Client: This site on Nitrophorin-7, from Rhodnius prolixus, mixes aromatic and aliphatic side chains with many acidic ones. A nanobody has to cover the greasy surface without burying charges that have no partner.

The target sequence is: LPGECSVNVIPKKNLDKAKFFSGTWYETHYLDMDPQATEKFCFSFAPRESGGTVKEALYHFNVDSKVSFYNTGTGPLESNGAKYTAKFNTVDKKGKEIKPADEKYSYTVTVIEAAKQSALIHICLQEDGKDIGDLYSVLNRNKNALPNKKIKKALNKVSLVLTKFVVTKDLDCKYDDKFLSSWQK

The starting nanobody is: EVQLVESGGGLVQAGGSLRLFCAASGFTVKNAIQAWLRQAPGKRREWVALIDLEGILSYAKSVKDRFTISRDNAKNTVSLQMNSLKPEDTAIYFCAKDRGPFFSFRRSWGQGTQVTVSS

The predicted pose of the binder on its target:
């Protein structure tokens, strides 16, 4: 059905949590599963985990409107260590809360594959407990990096090909590394 | 249930003005990022104007200095004042709200409101 998230997204077994939930990840390629999605975004985030809880800072830049969006997300990490569902706040660029979490919205991140400098994740979005869309995101510690062999293999396992992905280096992306590097929660 | 209903469209001569309205229900416009988008025949939907949570206004280059987005918190509406209209402004205009990280302004529901600018 339209809007339903992809099924059978398998979390990575034995994810190295200390490595994944540290530093900053930049989205280098993404595929929004909604064919009607038209706006282009650049995404980067700083995920952290402590005591089974994920707390993360998220930065989005809308390429069309030139508006930056700052959020924090919080939610429990599933026992598999590679999947979590978060609620999010809206914050300013210094991390000060502008708007608290809206309980009707959440997002679920599944880490499908991770390597030293790269990762593949799936993001499913919910409103009032119902799926409203999803996307696959290829991540790297370095902006503009190309996916490596491990990431390409992981994409093949979910029957996706990179030629269908938006390549963010082809966009006029903006990032706020100060916001993300200062995140310690 | 979140709903956004656009109104105020019509036929107008080039150089003329028109004001669009967006009535919101199921949320408070003050607490969300609001945008106007438009779709001309045979073209992709494009953003036109935006008002963020801090009240900062942004406009597409093609409409800057001619269009003004505003919010009426008492009526829970957003409006778009369109001045110095050109034939290329002809489109269906849609009102949208931000749905959170990863989804911004995609999936505006409703039929939109038609603006037609004649020469």
């Amino acid at each position: 059905l339209p809007g339903e998230c992809s099924v059978n997204v398998i979390p990575k077994k034995n994810l190295d949590k200390a490595k994944f939930f540290s530093g900053t990840w930049y989205e280098t390629h993404y595929l929004d599963m909604d064919p009607q999605a038209t706006e282009k975004f650049c995404f980067s985030f700083a995920p952290r985990e402590s005591g089974g809880t994920v707390k993360e800072a998220l930065y989005h830049f809308n390429v069309d409107s030139k508006v930056s969006f700052y959020n924090t997300g919080t939610g429990p990490l599933e026992s598999n260590g590679a999947k979590y569902t978060a609620k999010f706040n809206t914050v300013d660029k210094k991390g000060k809360e502008i708007k608290p979490a809206d309980e009707k919205y959440s997002y679920t991140v599944t880490v499908i594959e991770a390597a030293k400098q790269s990762a593949l994740i799936h993001i499913c979005l919910q409103e009032d407990g119902k799926d409203i869309g999803d996307l696959y995101s290829v991540l790297n510690r370095n902006k503009n990096a190309l996916p490596n062999k491990k990431i390409k293999k992981a994409l093949n396992k979910v029957s996706l090909v990179l030629t269908k992905f938006v390549v963010t280096k082809d966009l006029d992306c903006k990032y706020d590394d100060k916001f993300l590097s200062s995140w310690q929660k | 249930e979140v709903q956004l209903v656009e109104s105020g469209g019509g036929l107008v001569q080039a150089g003329g003005s028109l004001r669009l309205f967006c009535a919101a229900s199921g949320f408070t416009v003050k607490n969300a990022i609001q945008a106007w988008l438009r779709q001309a025949p045979g073209k992709r939907r494009e953003w036109v104007a935006l008002i963020d949570l801090e009240g900062i206004l942004s406009y597409a280059k093609s409409v800057k200095d001619r269009f003004t987005i505003s919010r009426d918190n008492a009526k829970n509406t957003v409006s778009l004042q369109m001045n110095s209209l050109k034939p290329e402004d002809t489109a269906i205009y849609f009102c949208a709200k931000d749905r959170g990280p990863f989804f911004s302004f995609r999936r505006s529901w409703g039929q939109g409101t038609q603006v037609t600018v004649s020469s």

Consultant: All structures and outcomes here are computed, with effects on binding inferred from modelled complexes rather than measured. Numbering is sequential along each chain, with no antibody scheme.

Client: Take D52T, in the binder's CDR2, where Asp52 has no consistent contact with the target. If this variant were built, would it bind better than the starting design?

Consultant: Most likely yes, by prediction, so D52T is carried forward. Thr52 only grazes target Val67, and binder Leu50 loses that contact, but binder Ser58 gains a hydrogen bond to the backbone of target Ser65. Removing a charge beside a hydrophobic patch may help the loop settle.

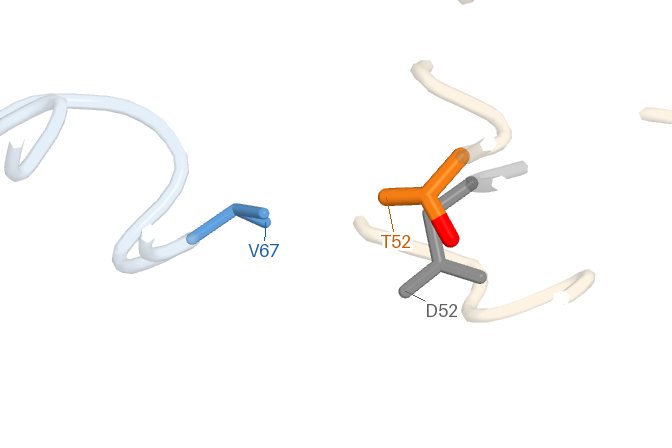
D52T beside target Val67, with the old side chain gray, the new one orange and target residues blue. Throughout, dashed lines are the polar contacts of just the one model drawn; the text goes by what most predictions agree on, which may be fewer bonds.

Client: Binder Pro101, in CDR3, rests against target Leu58, Asn71 and Phe88. If we swap in P101L, does the binder hold on any differently?

Consultant: Yes, it is predicted to lose hold. Leu101 keeps target Asn71 and Phe88 and trades Leu58 for Tyr107, while the pose shifts and binder Phe103 leaves target Leu125. The larger side chain probably displaces this loop. Proline stays.

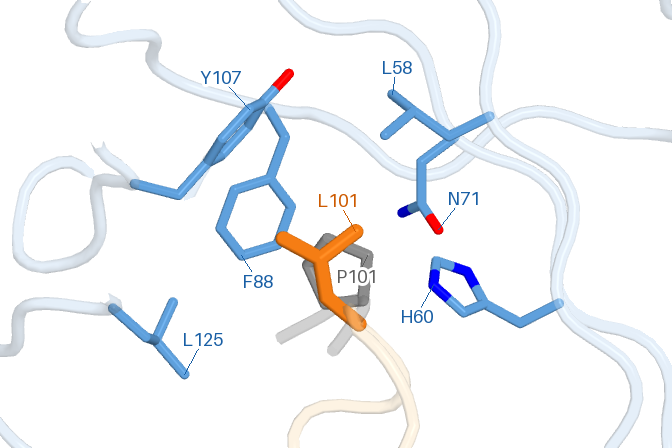
P101L among target Leu58, Asn71, Phe88 and Tyr107.

Client: Binder Arg106, in CDR3, forms a salt bridge with target Asp32 and touches Ala37. Is the R106Y variant stronger or weaker than the best design so far?

Consultant: Neither; it is predicted to be about on par, and is not kept. Tyr106 lies against target Glu39 and makes a backbone hydrogen bond with it, which may offset the lost salt bridge.

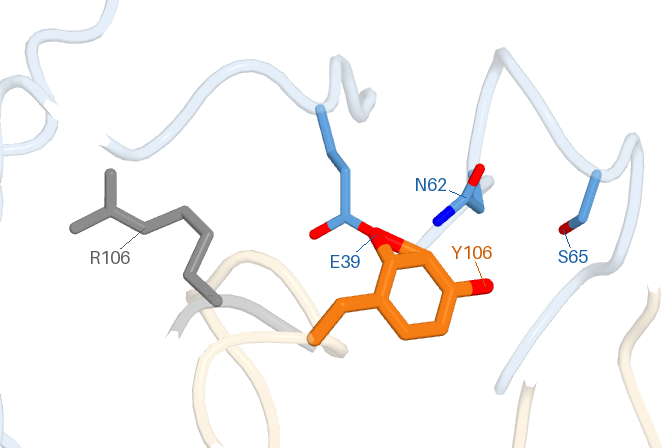
R106Y near target Glu39, Asn62 and Ser65, with the old binder laid onto the new pose.

Client: In CDR1, binder Asn31 touches target Lys99 and makes a backbone hydrogen bond with it. Assuming N31R were built, would it beat the best design so far?

Consultant: Probably not; they are predicted to be even, so Asn31 stays. Arg31 keeps the backbone bond, which plausibly depends little on the side chain.

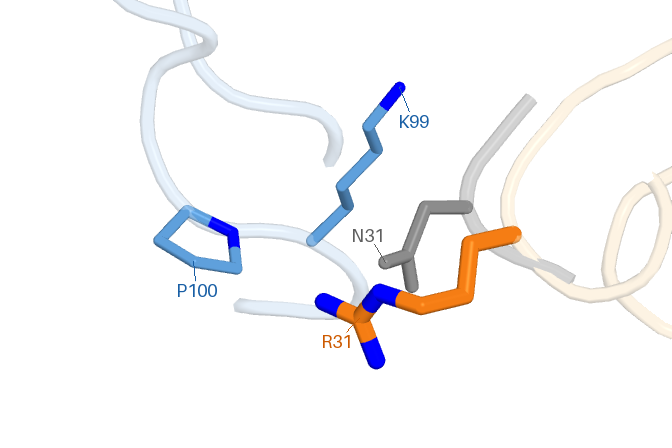
N31R beside target Lys99 and Pro100.

Client: Consider K97I, P101D, F103L and R107Y together in CDR3. Lys97 hydrogen-bonds to target Tyr105, and Pro101 meets target Leu58, Asn71 and Phe88. Phe103 covers target Leu125 and Gly133 through Leu135, while Arg107 pairs with target Asp34 and bonds to the Ile132 backbone. Does the hold change?

Consultant: Yes, the predicted hold is far weaker, and the variant is dropped. It cannot be placed reliably on the target, so there are no new contacts to read. Aspartate in a greasy spot could be costly, but no single mutation can be blamed.

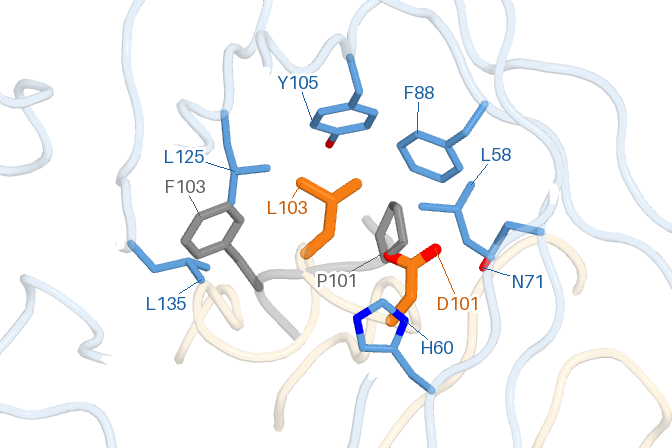
F103L and P101D with target Leu58, Asn71, Phe88, Leu125 and Leu135.

Client: Another variant combines L50F in CDR2 with R99V, G100M and P101Y in CDR3. Leu50 skims target Ser65, Val67 and Phe69, and Arg99 pairs with target Glu127 and touches Ile132. Gly100 brushes target Phe88, part of the patch under binder Pro101. Stronger or weaker?

Consultant: Far weaker in the prediction, so none is kept. Phe50 sits more firmly on the same target residues, Val99 meets target Phe88 and Tyr105, Met100 reaches target Asn71, Phe88 and Tyr107, and Tyr101 moves to target His60 and Phe69. The added packing may not repay a lost salt bridge and a crowded loop.

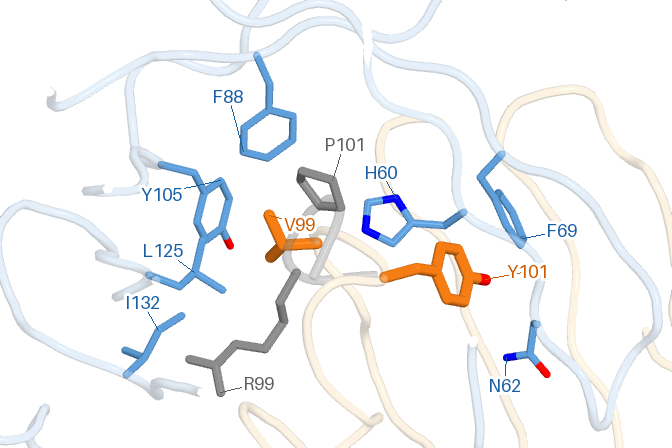
P101Y and R99V with target His60, Phe69, Phe88 and Tyr105.

Client: Binder Phe27, in CDR1, only just reaches target Lys104. Would an F27E variant beat the best design so far?

Consultant: Probably not; the models put them level, and Phe27 stays. Glu27 forms a salt bridge with target Lys99 but also sits near target Asp102, so attraction and repulsion may cancel.

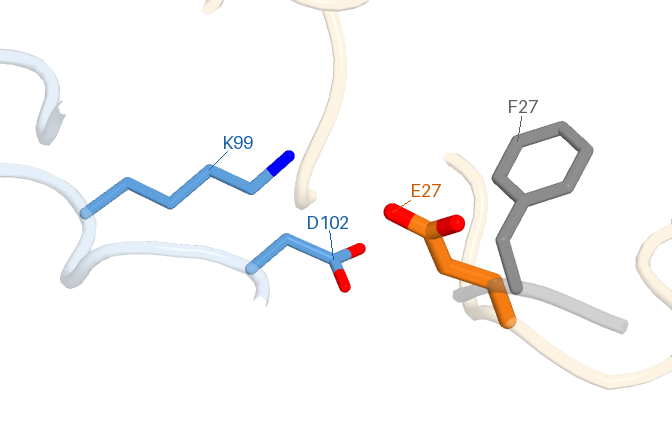
F27E with target Lys99 and Asp102.

Client: Suppose we swap in L53T in CDR2, plus F103K, F105R and R106H in CDR3. Leu53 touches target Thr90, Phe103 covers the target's Leu125 and Leu135 patch, Phe105 grazes target Glu39, and Arg106 pairs with target Asp32. Does the binder hold on differently?

Consultant: Yes, it is expected to lose hold, and the set is dropped. In a shifted pose, Lys103 pairs with target Glu27 and Arg105 with target Asp32 and Asp34. Thr53 meets target Lys99, and His106 meets target Leu125. New salt bridges may not cover the cost of stripping water from those charges and giving up aromatic packing.

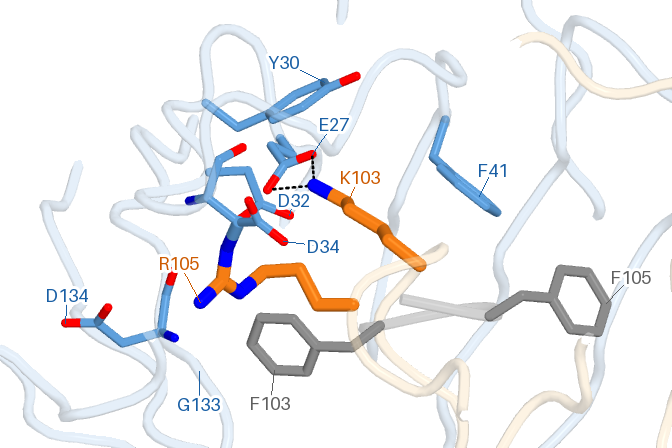
F103K and F105R with target Glu27, Tyr30, Asp32, Asp34 and Phe41.

Client: What about E54V in CDR2 with K97F, R99V and F105K? Glu54 leans on target Ile98, Lys97 bonds to target Tyr105, Arg99 pairs with target Glu127, and Phe105 brushes target Glu39. Is that variant stronger or weaker?

Consultant: Neither; computed binding is about the same, and it is not adopted. Val54 keeps target Ile98, Val99 and, faintly, Phe97 touch target Tyr105, and Lys105 meets target Asp32. The pose shifts and binder Arg106 takes over the salt bridge with target Glu127, possibly compensating for R99V.

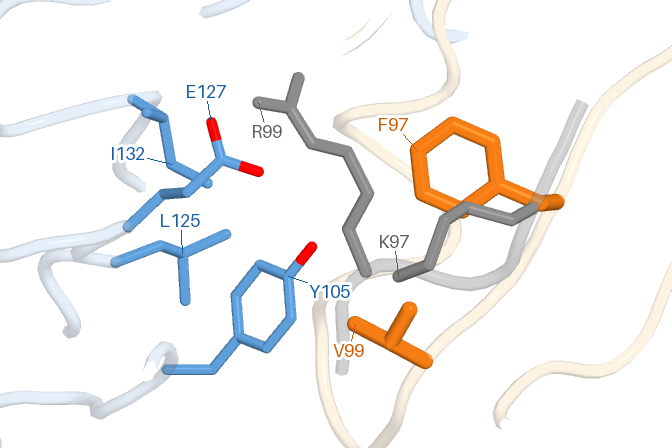
R99V and K97F with target Tyr105, Leu125, Glu127 and Ile132.

Client: Binder Leu53 sits against target Thr90. Assuming L53I were built, would it beat the best design so far?

Consultant: Most likely yes; it is predicted to bind better, and L53I joins D52T. Ile53 keeps target Thr90 and adds Ile98 and Lys99. Branching closer to the backbone seems to fit this patch better at the same size.

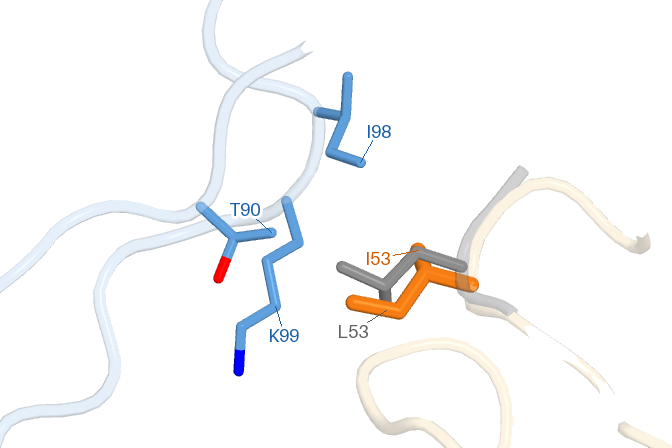
L53I with target Thr90, Ile98 and Lys99.

Client: In that design, binder Pro101 contacts target Leu58, Asn71, Phe88 and Tyr107. If we swap in P101L here, does the hold change?

Consultant: Yes, the modelled hold weakens, so proline stays. Leu101 keeps those neighbours and adds target His60, but binder Ile53 loses target Ile98 and Lys99. Accommodating leucine apparently costs contact elsewhere.

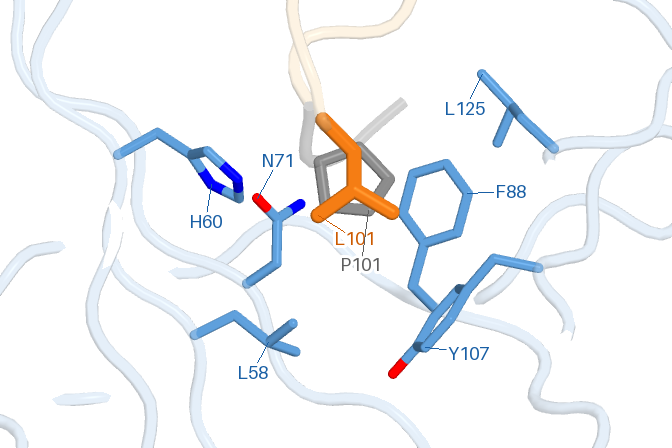
P101L with target Leu58, His60, Asn71, Phe88 and Tyr107.

Client: Binder Arg99 lies along target Tyr105 and Ile132 and pairs with target Glu127. Is the R99L variant a stronger or weaker binder?

Consultant: Weaker, by prediction, so Arg99 stays. Leu99 touches target Phe88 and Tyr105 but cannot form the salt bridge, and binder Ile53 again loses target Ile98 and Lys99. This suggests that target Glu127 needs a positive partner.

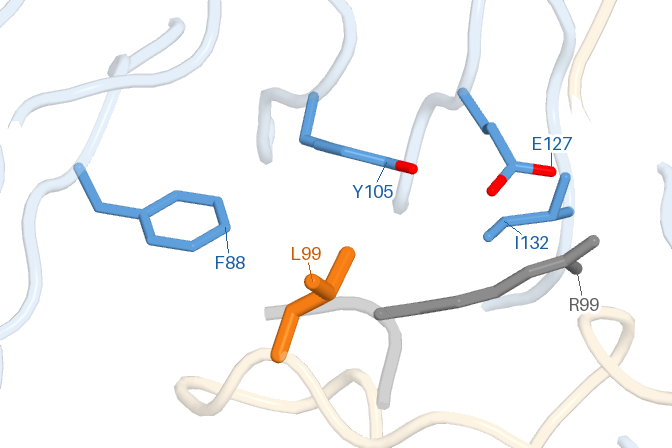
R99L with target Phe88, Tyr105, Glu127 and Ile132.

Client: Take P101L, F102H, S104G and F105W together in CDR3. Pro101 occupies the patch around target Phe88, and Phe102 nestles among target Phe43, His60, Tyr107, Ile123 and Leu125. Phe105 and, lightly, Ser104 touch target Glu39. Would this variant beat the best design so far?

Consultant: Most likely yes, according to the models, and all four are carried forward. Leu101 meets target His60 and Phe88. His102 hydrogen-bonds to target Glu27 amid Tyr30, Phe41, Phe43, His60 and Leu135. Gly104 skims target Glu39 and Phe41, and Trp105 hydrogen-bonds to that glutamate. Rings that donate hydrogen bonds plausibly suit this greasy, acidic surface, and glycine may give the loop freedom to fit leucine, but the credit belongs to the set.

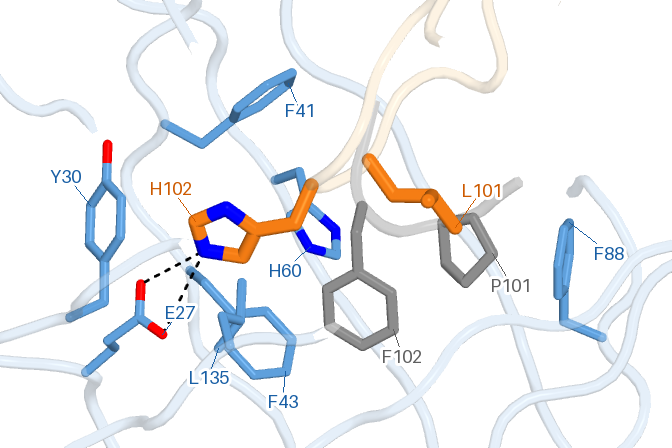
F102H and P101L with target Glu27, Tyr30, Phe41, His60 and Phe88.

Client: Suppose we swap in N31D, I53L, R99L and H102F. Asn31 touches target Lys99, Ile53 touches target Thr90 and Ile98, Arg99 pairs with target Glu127, and His102 bonds to target Glu27. Does the binder hold on differently?

Consultant: Yes, it is predicted to lose hold, so none is kept. Asp31 hardly reaches target Lys99, Leu53 meets target Thr90 and Lys99, and Leu99 rests on target Tyr105 and Leu125. Phe102 returns to the pocket around target Phe43 and Ile123. Losing the bonds to both glutamates is a likely cause, though the mutations are not separated here.

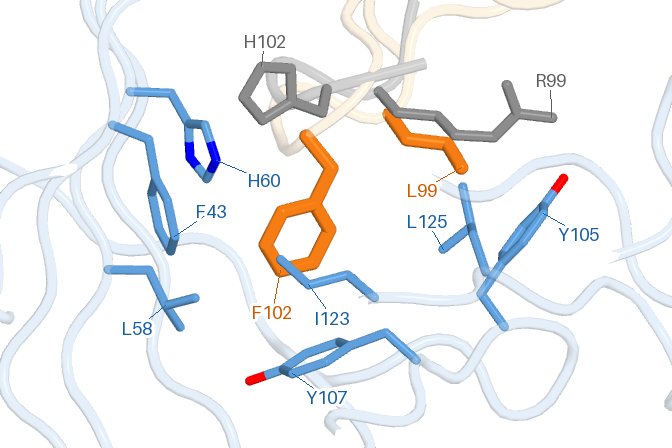
H102F and R99L with target Phe43, His60, Tyr105, Ile123 and Leu125.

Client: Binder Lys97 now makes only glancing contact with target Tyr105. Is the K97I variant stronger or weaker than the best design so far?

Consultant: Far weaker, as computed, so Lys97 stays. Ile97 has no lasting target contact, and binder Arg99 loses target Leu125. The contacts do not explain so large a drop.

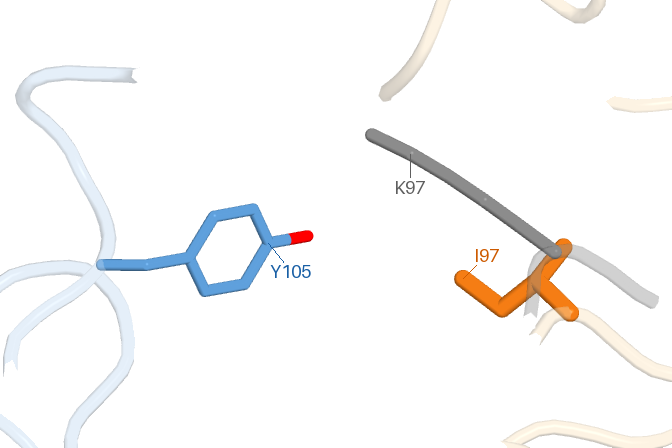
K97I beside target Tyr105.

Client: Which design is best overall?

Consultant: The one carrying D52T, L53I, P101L, F102H, S104G and F105W. It is predicted to bind far better than the start, with a confidently modelled interface.

Its sequence is: EVQLVESGGGLVQAGGSLRLFCAASGFTVKNAIQAWLRQAPGKRREWVALITIEGILSYAKSVKDRFTISRDNAKNTVSLQMNSLKPEDTAIYFCAKDRGLHFGWRRSWGQGTQVTVSS

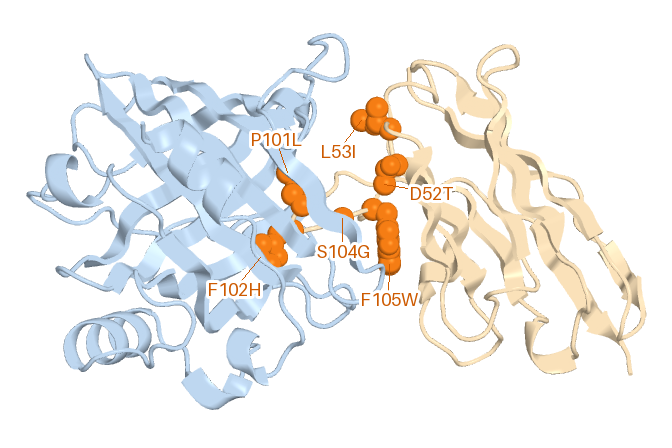
The whole final complex, with the target pale blue, the binder pale orange and the side chains that differ from the start as orange spheres.

Client: So what does this target want from a binder?

Consultant: The predictions favor a CDR3 that combines hydrophobic packing with partners for the acids. Binder His102 and Trp105 offer hydrogen-bonding rings to target Glu27 and Glu39, Phe103 covers target Leu125 and Leu135, and Arg99 supplies a positive charge for target Glu127. Binder Arg106 pairs with target Asp32 and Asp34, although tyrosine is tolerated there in an earlier design. In CDR2, they favor small, neutral threonine at 52 and isoleucine at 53, while the CDR1 mutations tried alone make little difference.

They disfavor isoleucine at binder position 97, although phenylalanine passes in one combination, and leucine at 101 without the accompanying loop mutations. They also argue against removing binder Arg99 without another partner for target Glu127, and against loading CDR3 with bulk or charge simply to add contacts.